# Substitutions at a minibinder interface with bacterial UDP-glucose 4-epimerase

The target was bacterial UDP-glucose 4-epimerase.

Target sequence: MGMPNNLLPFVAQVAVGRREFLNIWGNDYDTPDGTGVRDYIHVSDLALGHLKALERLENYAECVSINLGTGVGYSVLDMVWAFEKASGKNVPFKIAERRPGDIASCYADPGQALVLLGWRAERNLETMCQDAWRWQSANPHGYDAAA

Starting binder sequence: LKNQTQLKWKPPKNYSEVYKKLKELLEKYEKAIKTGDYEERRKAKEAIIDFLKKHGLMPPDSEVYGQ

Modelled complex:
């Protein structure tokens, strides 16, 4: 569904010069800075949330609606600036037209996850960017953003 | 507006097997972090995501943001 799973890797690749610039698909949304807002969750936190659900909800007879997210919305520009801070590198970007079907804002309400599972995401945007920079800088030629 | 991503969590038939495998995948991911192998880290992350999708533990239409 769109590009969201790829944003942080693309930002990192731009920062090290493997991509010339980041495309930002619209900056006229009804959000604080005009760019899209999403809930970015670290894969470790996501996996731990599912492990907790499997432990605590093993015997539930019916579907349960649970949001495994951080509960914080960050814009594309928030991600760019957080990564520039973590890396000390510039992340040049170009504004392009909105993609059809993209929405302005989409982020989780993890209240049920906390109540039912005793789980919350523990990694924030700063930590994710610091980790991403550590890996990208240590492996400048090893990451391929294709597909 | 109704812009929230929500996982409609449904218990898998094989809880024990799903739990064991997901735990193994996470451990593999964490090991790749410790060894510094960027390609293994990427593959392990993709394996976790694909596994969750396969078992209906991540809605196909939800926006999933991760490293």
């Amino acid at each position: 569904m769109g590009m969201p799973n790829n944003l942080l890797p693309f930002v990192a690749q731009v920062a090290v010069g493997r991509r010339e610039f980041l495309n930002i698909w619209g900056n006229d949304y009804d959000t604080p800075d005009g760019t899209g807002v999403r809930d970015y969750i670290h894969v470790s936190d996501l996996a731990l949330g599912h492990l907790k659900a499997l432990e605590r909800l093993e015997n539930y007879a019916e579907c349960v609606s649970i949001n495994l997210g951080t509960g914080v919305g960050y814009s594309v520009l928030d991600m760019v600036w957080a990564f520039e801070k973590a890396s000390g590198k510039n992340v040049p970007f170009k504004i392009a037209e909105r993609r059809p079907g993209d929405i302005a804002s989409c982020y989780a309400d993890p209240g049920q996850a906390l109540v039912l599972l005793g789980w919350r995401a523990e990694r924030n945007l700063e930590t994710m960017c610091q980790d991403a920079w550590r890996w990208q800088s240590a492996n400048p030629h090893g990451y391929d953003a294709a597909a | 507006l109704k812009n929230q991503t929500q996982l409609k969590w449904k218990p898998p038939k094989n809880y024990s097997e799903v739990y064991k495998k997901l735990k193994e995948l996470l451990e593999k991911y964490e090991k790749a972090i410790k060894t510094g192998d960027y390609e293994e880290r990427r593959k392990a992350k993709e394996a976790i995501i694909d596994f969750l999708k396969k078992h209906g533990l991540m809605p196909p239409d939800s926006e999933v943001y991760g490293q």

All structures and binding changes described here were computational predictions, not experimental observations.

## The first helix and the N-terminal segment

Tyr15Met left predicted affinity essentially level with the baseline, the best design so far, which was then the starting binder. In the binder's first helix, tyrosine had rested against target Glu58, whereas methionine also reached Leu54. The added hydrophobic contact brought no evident benefit, and the substitution was not carried forward.

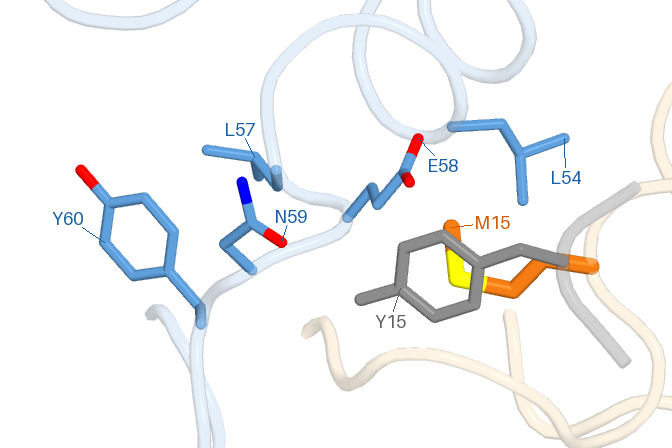
Tyr15Met is shown with the old side chain in gray, the new one in orange and target residues, including Leu54 and Glu58, in blue. Dashes in these pictures mark polar contacts in a single prediction; the text counts only contacts that most of the models share.

Thr5Pro was equivalent by the score and was not retained. This loop threonine had only grazed target Asn67, Cys106, Tyr107 and Ala108. The proline ring settled against Cys106, and binder Gln67 gained a hydrogen bond to target His42, without any net advantage.

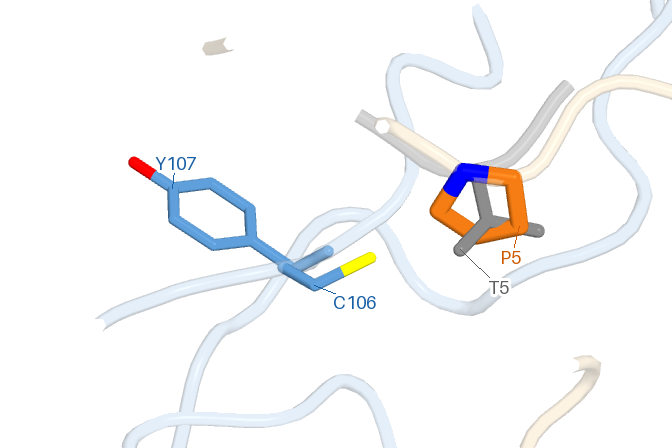
Thr5Pro is shown beside target Cys106 and Tyr107.

Gln6Arg made no appreciable difference to the modelled interface. Glutamine, in the binder's strand, had lain against target Ser65 and Asn67, while the longer, charged arginine merely brushed Ile66 and Asn67. The original packing therefore seemed dispensable, although the baseline kept glutamine.

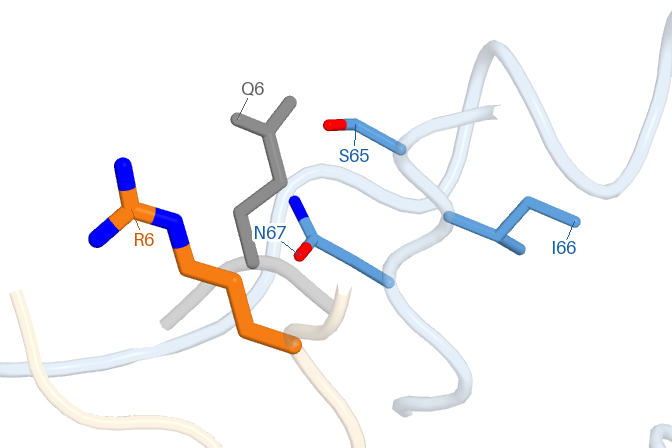
Gln6Arg is shown with target Ser65, Ile66 and Asn67.

The Gln6Ser candidate was expected to bind about as well as the baseline, which stood. Serine exchanged the glutamine's packing for a hydrogen bond to target Asn67, and binder Trp9 gained contact with target Ile66. Tolerance of both serine and arginine suggested that side-chain size mattered little here.

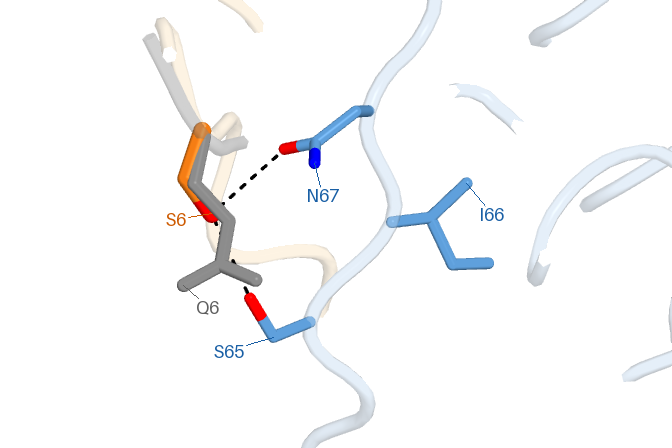
Gln6Ser appears alongside target Ser65, Ile66 and Asn67.

## The helical face and its flanking segments

Leu52Met decreased predicted affinity and was discarded. From the binder's second helix, both side chains met target Leu46 and His50, and the candidate even added contacts elsewhere, including a hydrogen bond from binder Gln6 to target Ser65. The contacts did not explain the decline, though ordering a flexible methionine may have carried a cost.

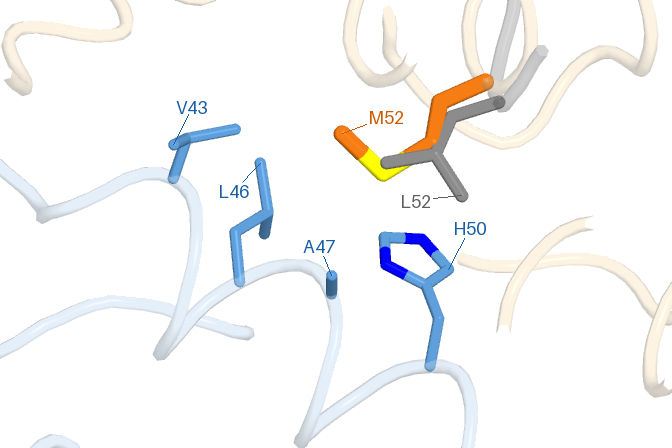
Leu52Met is shown with target Val43, Leu46, Ala47 and His50.

With Ile33Val, the modelled interface neither improved nor deteriorated, so isoleucine stayed. In the binder's first helix it had leaned on target Trp135, whereas the shorter valine only skimmed Arg134 and Trp135. Close packing from this position apparently contributed little.

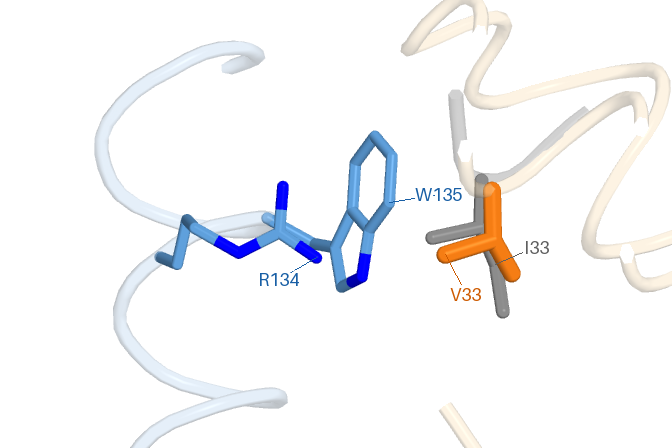
Ile33Val is shown near target Arg134 and Trp135.

Leu7Met left predicted affinity about the same and was not adopted. This strand position kept its main-chain hydrogen bond with target Ile66, but traded packing against Leu68 for a backbone hydrogen bond to Asn67. Binder Trp9 also gained a hydrogen bond to target His50 and contact with Ile66. Gains and losses may have balanced around the intact strand pairing.

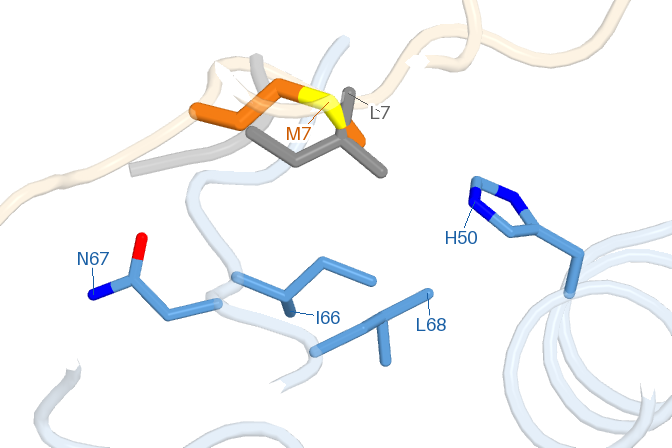
Leu7Met appears among target His50, Ile66, Asn67 and Leu68.

Leu52Ile was on a par with the baseline by the score and did not replace it. Isoleucine preserved the leucine's contacts with target Leu46 and His50. Given the methionine result, this patch seemed to prefer a branched aliphatic side chain, wherever the branch lay.

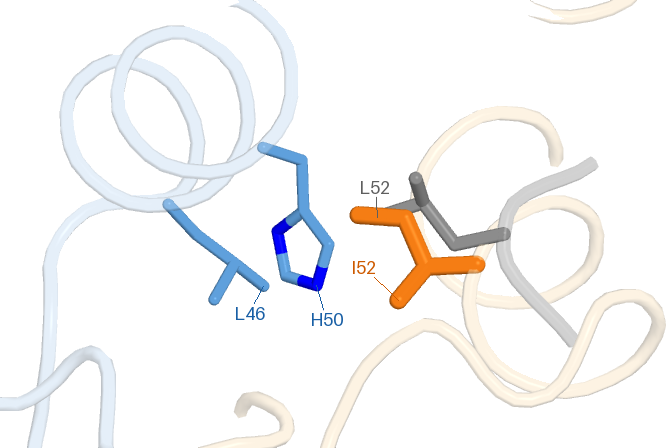
Leu52Ile is shown beside target Leu46 and His50.

The Glu63Asp candidate was expected to be a weaker binder and was dropped. In the binder's C-terminal loop, glutamate had made only glancing contact with target Pro4 and Arg38, as aspartate did with Pro4 and Asn5. The substitution shortened the side chain while conserving its charge, and these marginal contacts offered no clear explanation.

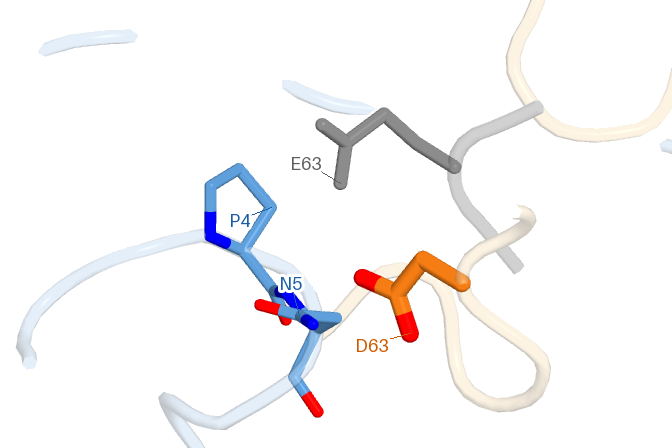
Glu63Asp is shown near target Pro4 and Asn5, with the old binder superimposed on the new pose.

## The terminal loops and the region around target Trp135

Gln67Phe improved the modelled interface and became the baseline. The binder's terminal glutamine had contacted target Leu8 and Ala132. Phenylalanine kept both, extended to Asp131 and Trp135, and formed a main-chain hydrogen bond with Val43. Its aromatic ring plausibly filled this largely nonpolar site better than a polar amide could. Elsewhere, binder Thr5 gained a hydrogen bond to the backbone of target Leu68, while binder Tyr38 and Ile48 lost contact with target Asn139 and Val43, respectively.

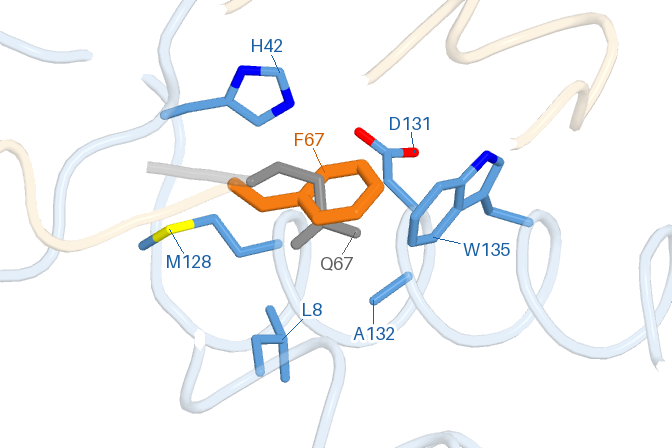
Gln67Phe is shown with target Leu8, Asp131, Ala132 and Trp135.

Asn3Gly had no clear effect on predicted affinity and was not kept. In the new baseline this loop asparagine lacked a consistent partner, and glycine only brushed target Cys106. Binder Pro11 gained contact with target Ala61, while losses included hydrogen bonds from binder Thr5 and Tyr15 to the target backbone. The side chain at position 3 appeared unnecessary.

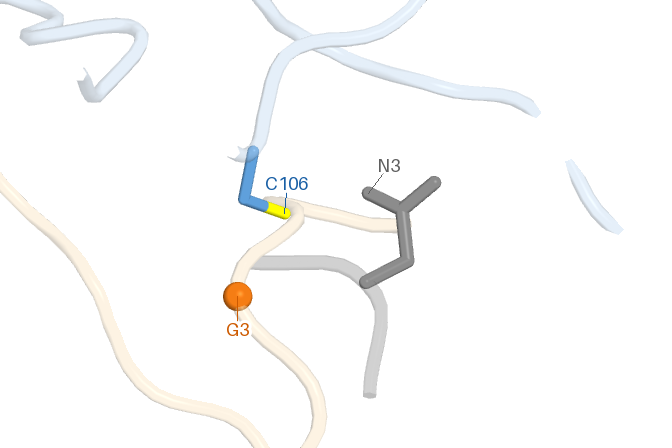
Asn3Gly is shown near target Cys106, with the old binder overlaid on the new pose.

Ile33Gln was inferior by the score and was set aside. The baseline isoleucine lay only loosely against target His42, Ser44, Asp131 and Arg134. Glutamine made a hydrogen bond to Asp131 and a backbone hydrogen bond to Arg134, and binder Ile48 and Leu52 gained packing. Since valine had been tolerated, one possible reading was that the new bonds did not repay the cost of stripping water from a polar amide.

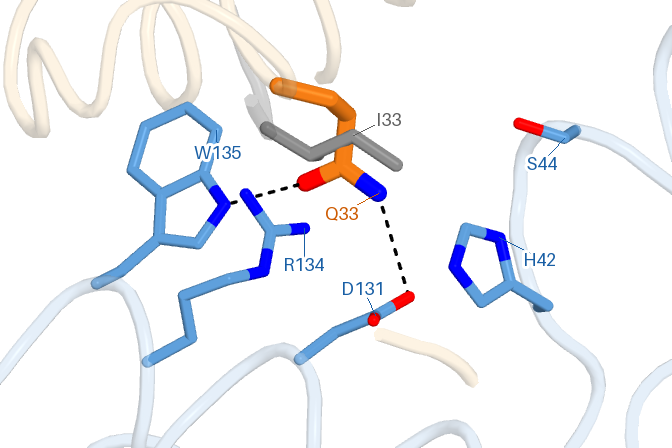
Ile33Gln appears with target His42, Ser44, Asp131, Arg134 and Trp135.

Phe67Ala caused a large decrease in predicted affinity and was rejected. Alanine reached only target Met128, giving up the ring's contacts with Leu8, Asp131, Ala132 and Trp135 and the main-chain bond with Val43. Binder Leu57 and Met58 also lost their hold on target His50, suggesting that the ring had anchored the surrounding loop.

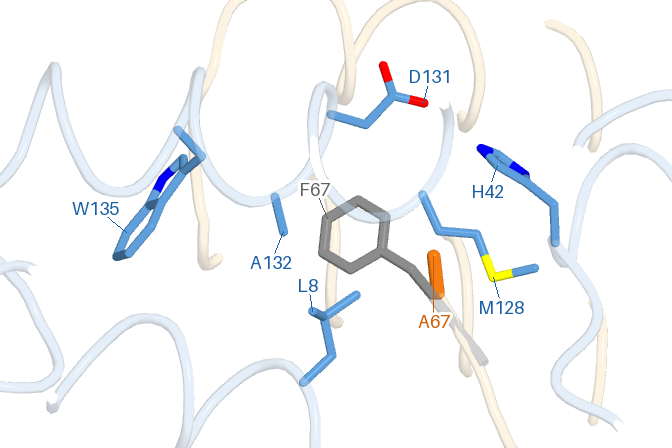
Phe67Ala is shown with target Leu8, Met128, Asp131, Ala132 and Trp135.

With Val64Met, the modelled interface deteriorated, so valine was retained. This loop valine had sat against target Leu46, and methionine additionally reached Val43. Binder Tyr38 and Ile48 regained contact with target Asn139 and Val43, but binder Met58 parted from target His50. The longer side chain may have disturbed the seating of the loop.

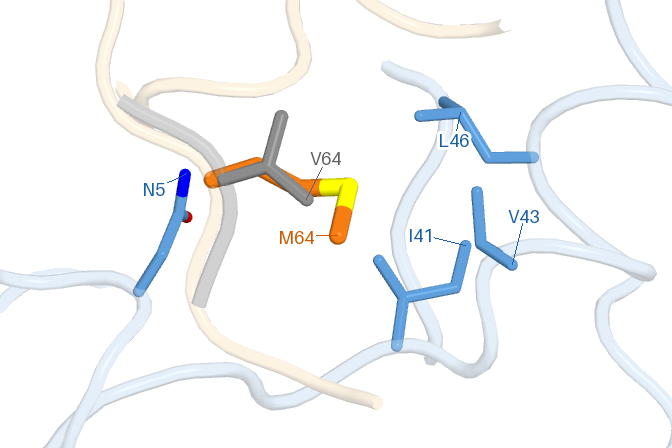
Val64Met is shown among target Asn5, Ile41, Val43 and Leu46.

The Phe67Lys candidate was expected to be a weaker binder and was not carried forward. Lysine kept none of the phenylalanine's contacts and only grazed target Trp25. The binder shifted, making new contacts through its N-terminal segment but losing the hydrogen bonds between its Thr5 and target Leu68. A charged amine was probably ill suited to the site that had held the ring.

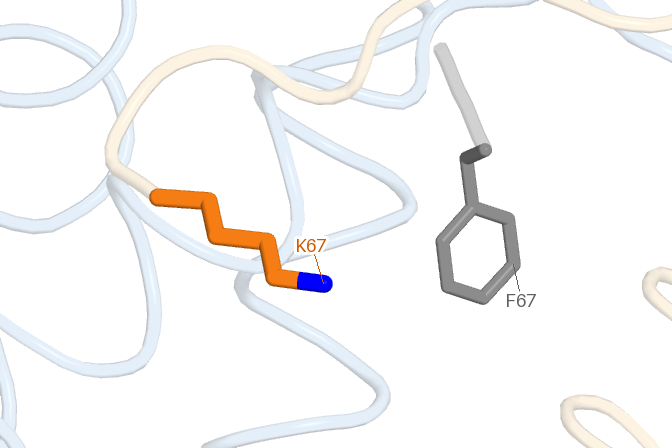
Phe67Lys is shown with the old binder superimposed on the new pose and no target residue near enough to draw.

## The two helices

Tyr15Met, now made on the baseline containing Phe67, increased predicted affinity and was adopted. Tyrosine had contacted target Leu54 and Glu58 and hydrogen-bonded to the Leu54 backbone. Methionine kept both contacts without that bond, and binder Ile48 gained packing against target Ala47. Because the same substitution had earlier been neutral, its value appeared to depend on Phe67, perhaps through a subtle change in how the helices sat. The local contacts alone did not account for the gain.

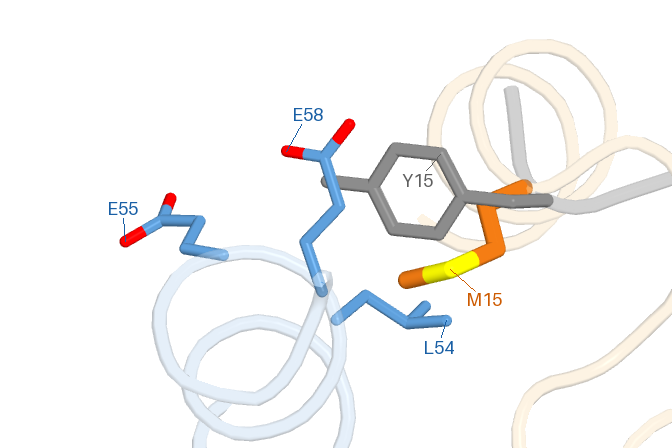
Tyr15Met is shown beside target Leu54, Glu55 and Glu58.

Lys45Asn was far inferior by the score and was discarded. Both residues contacted target Val43 from the binder's second helix, but interactions disappeared elsewhere. Binder Glu30 lost its salt bridge with target Arg123, binder Ile48 its packing against target Ala47, and binder Leu57 its backbone hydrogen bond to target His50. Asparagine is shorter and less favorable in helices than lysine, so it may have unsettled the helix and its neighbors.

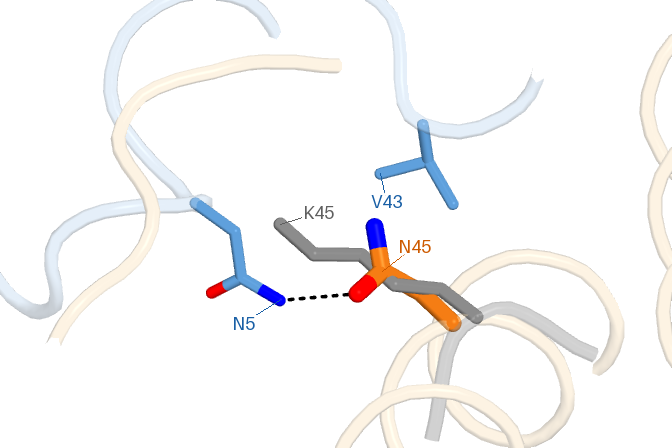
Lys45Asn is shown with target Asn5 and Val43.

## The whole interface

The best design overall was Tyr15Met + Gln67Phe. Its interface was modelled with confidence, and it was expected to be a much stronger binder than the starting design.

Final binder sequence: LKNQTQLKWKPPKNMSEVYKKLKELLEKYEKAIKTGDYEERRKAKEAIIDFLKKHGLMPPDSEVYGF

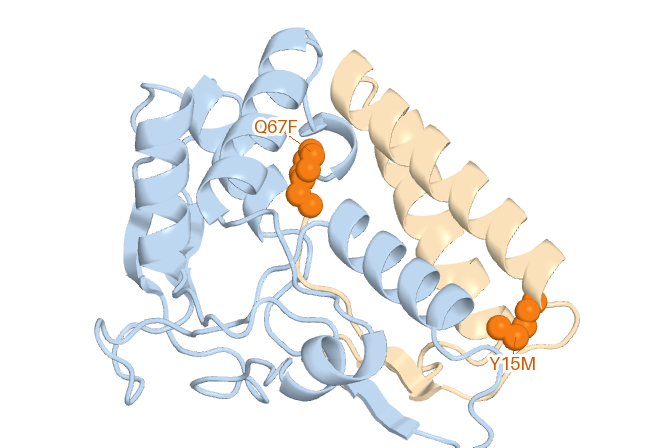
The final complex is shown with the target in pale blue, the binder in pale orange and the substituted Met15 and Phe67 side chains as orange spheres.

The predictions favored a binder that combined backbone pairing with broad hydrophobic coverage. Binder Thr5, Leu7 and Trp9 paired with the main chain of target Leu68, Ile66 and Val64, while binder Tyr65 and Phe67 did so with target Ile41 and Val43. Binder Val18, Tyr19, Leu22, Leu26 and Tyr29 covered the target helix from Val43 to Glu55, although these five positions were never varied.

The clearest predicted preference was for a large hydrophobic ring at binder position 67, against target Leu8, Ala132 and Trp135. With that ring present, methionine was favored over tyrosine at position 15. The predictions also favored branched aliphatic side chains at binder positions 33, 52 and 64, lysine over asparagine at 45, and glutamate over aspartate at 63, whereas positions 3, 5, 6 and 7 tolerated the substitutions tried. They argued most strongly against alanine at 67 and asparagine at 45, and also against lysine at 67, glutamine at 33 and methionine at 52 or 64, even where these brought new contacts.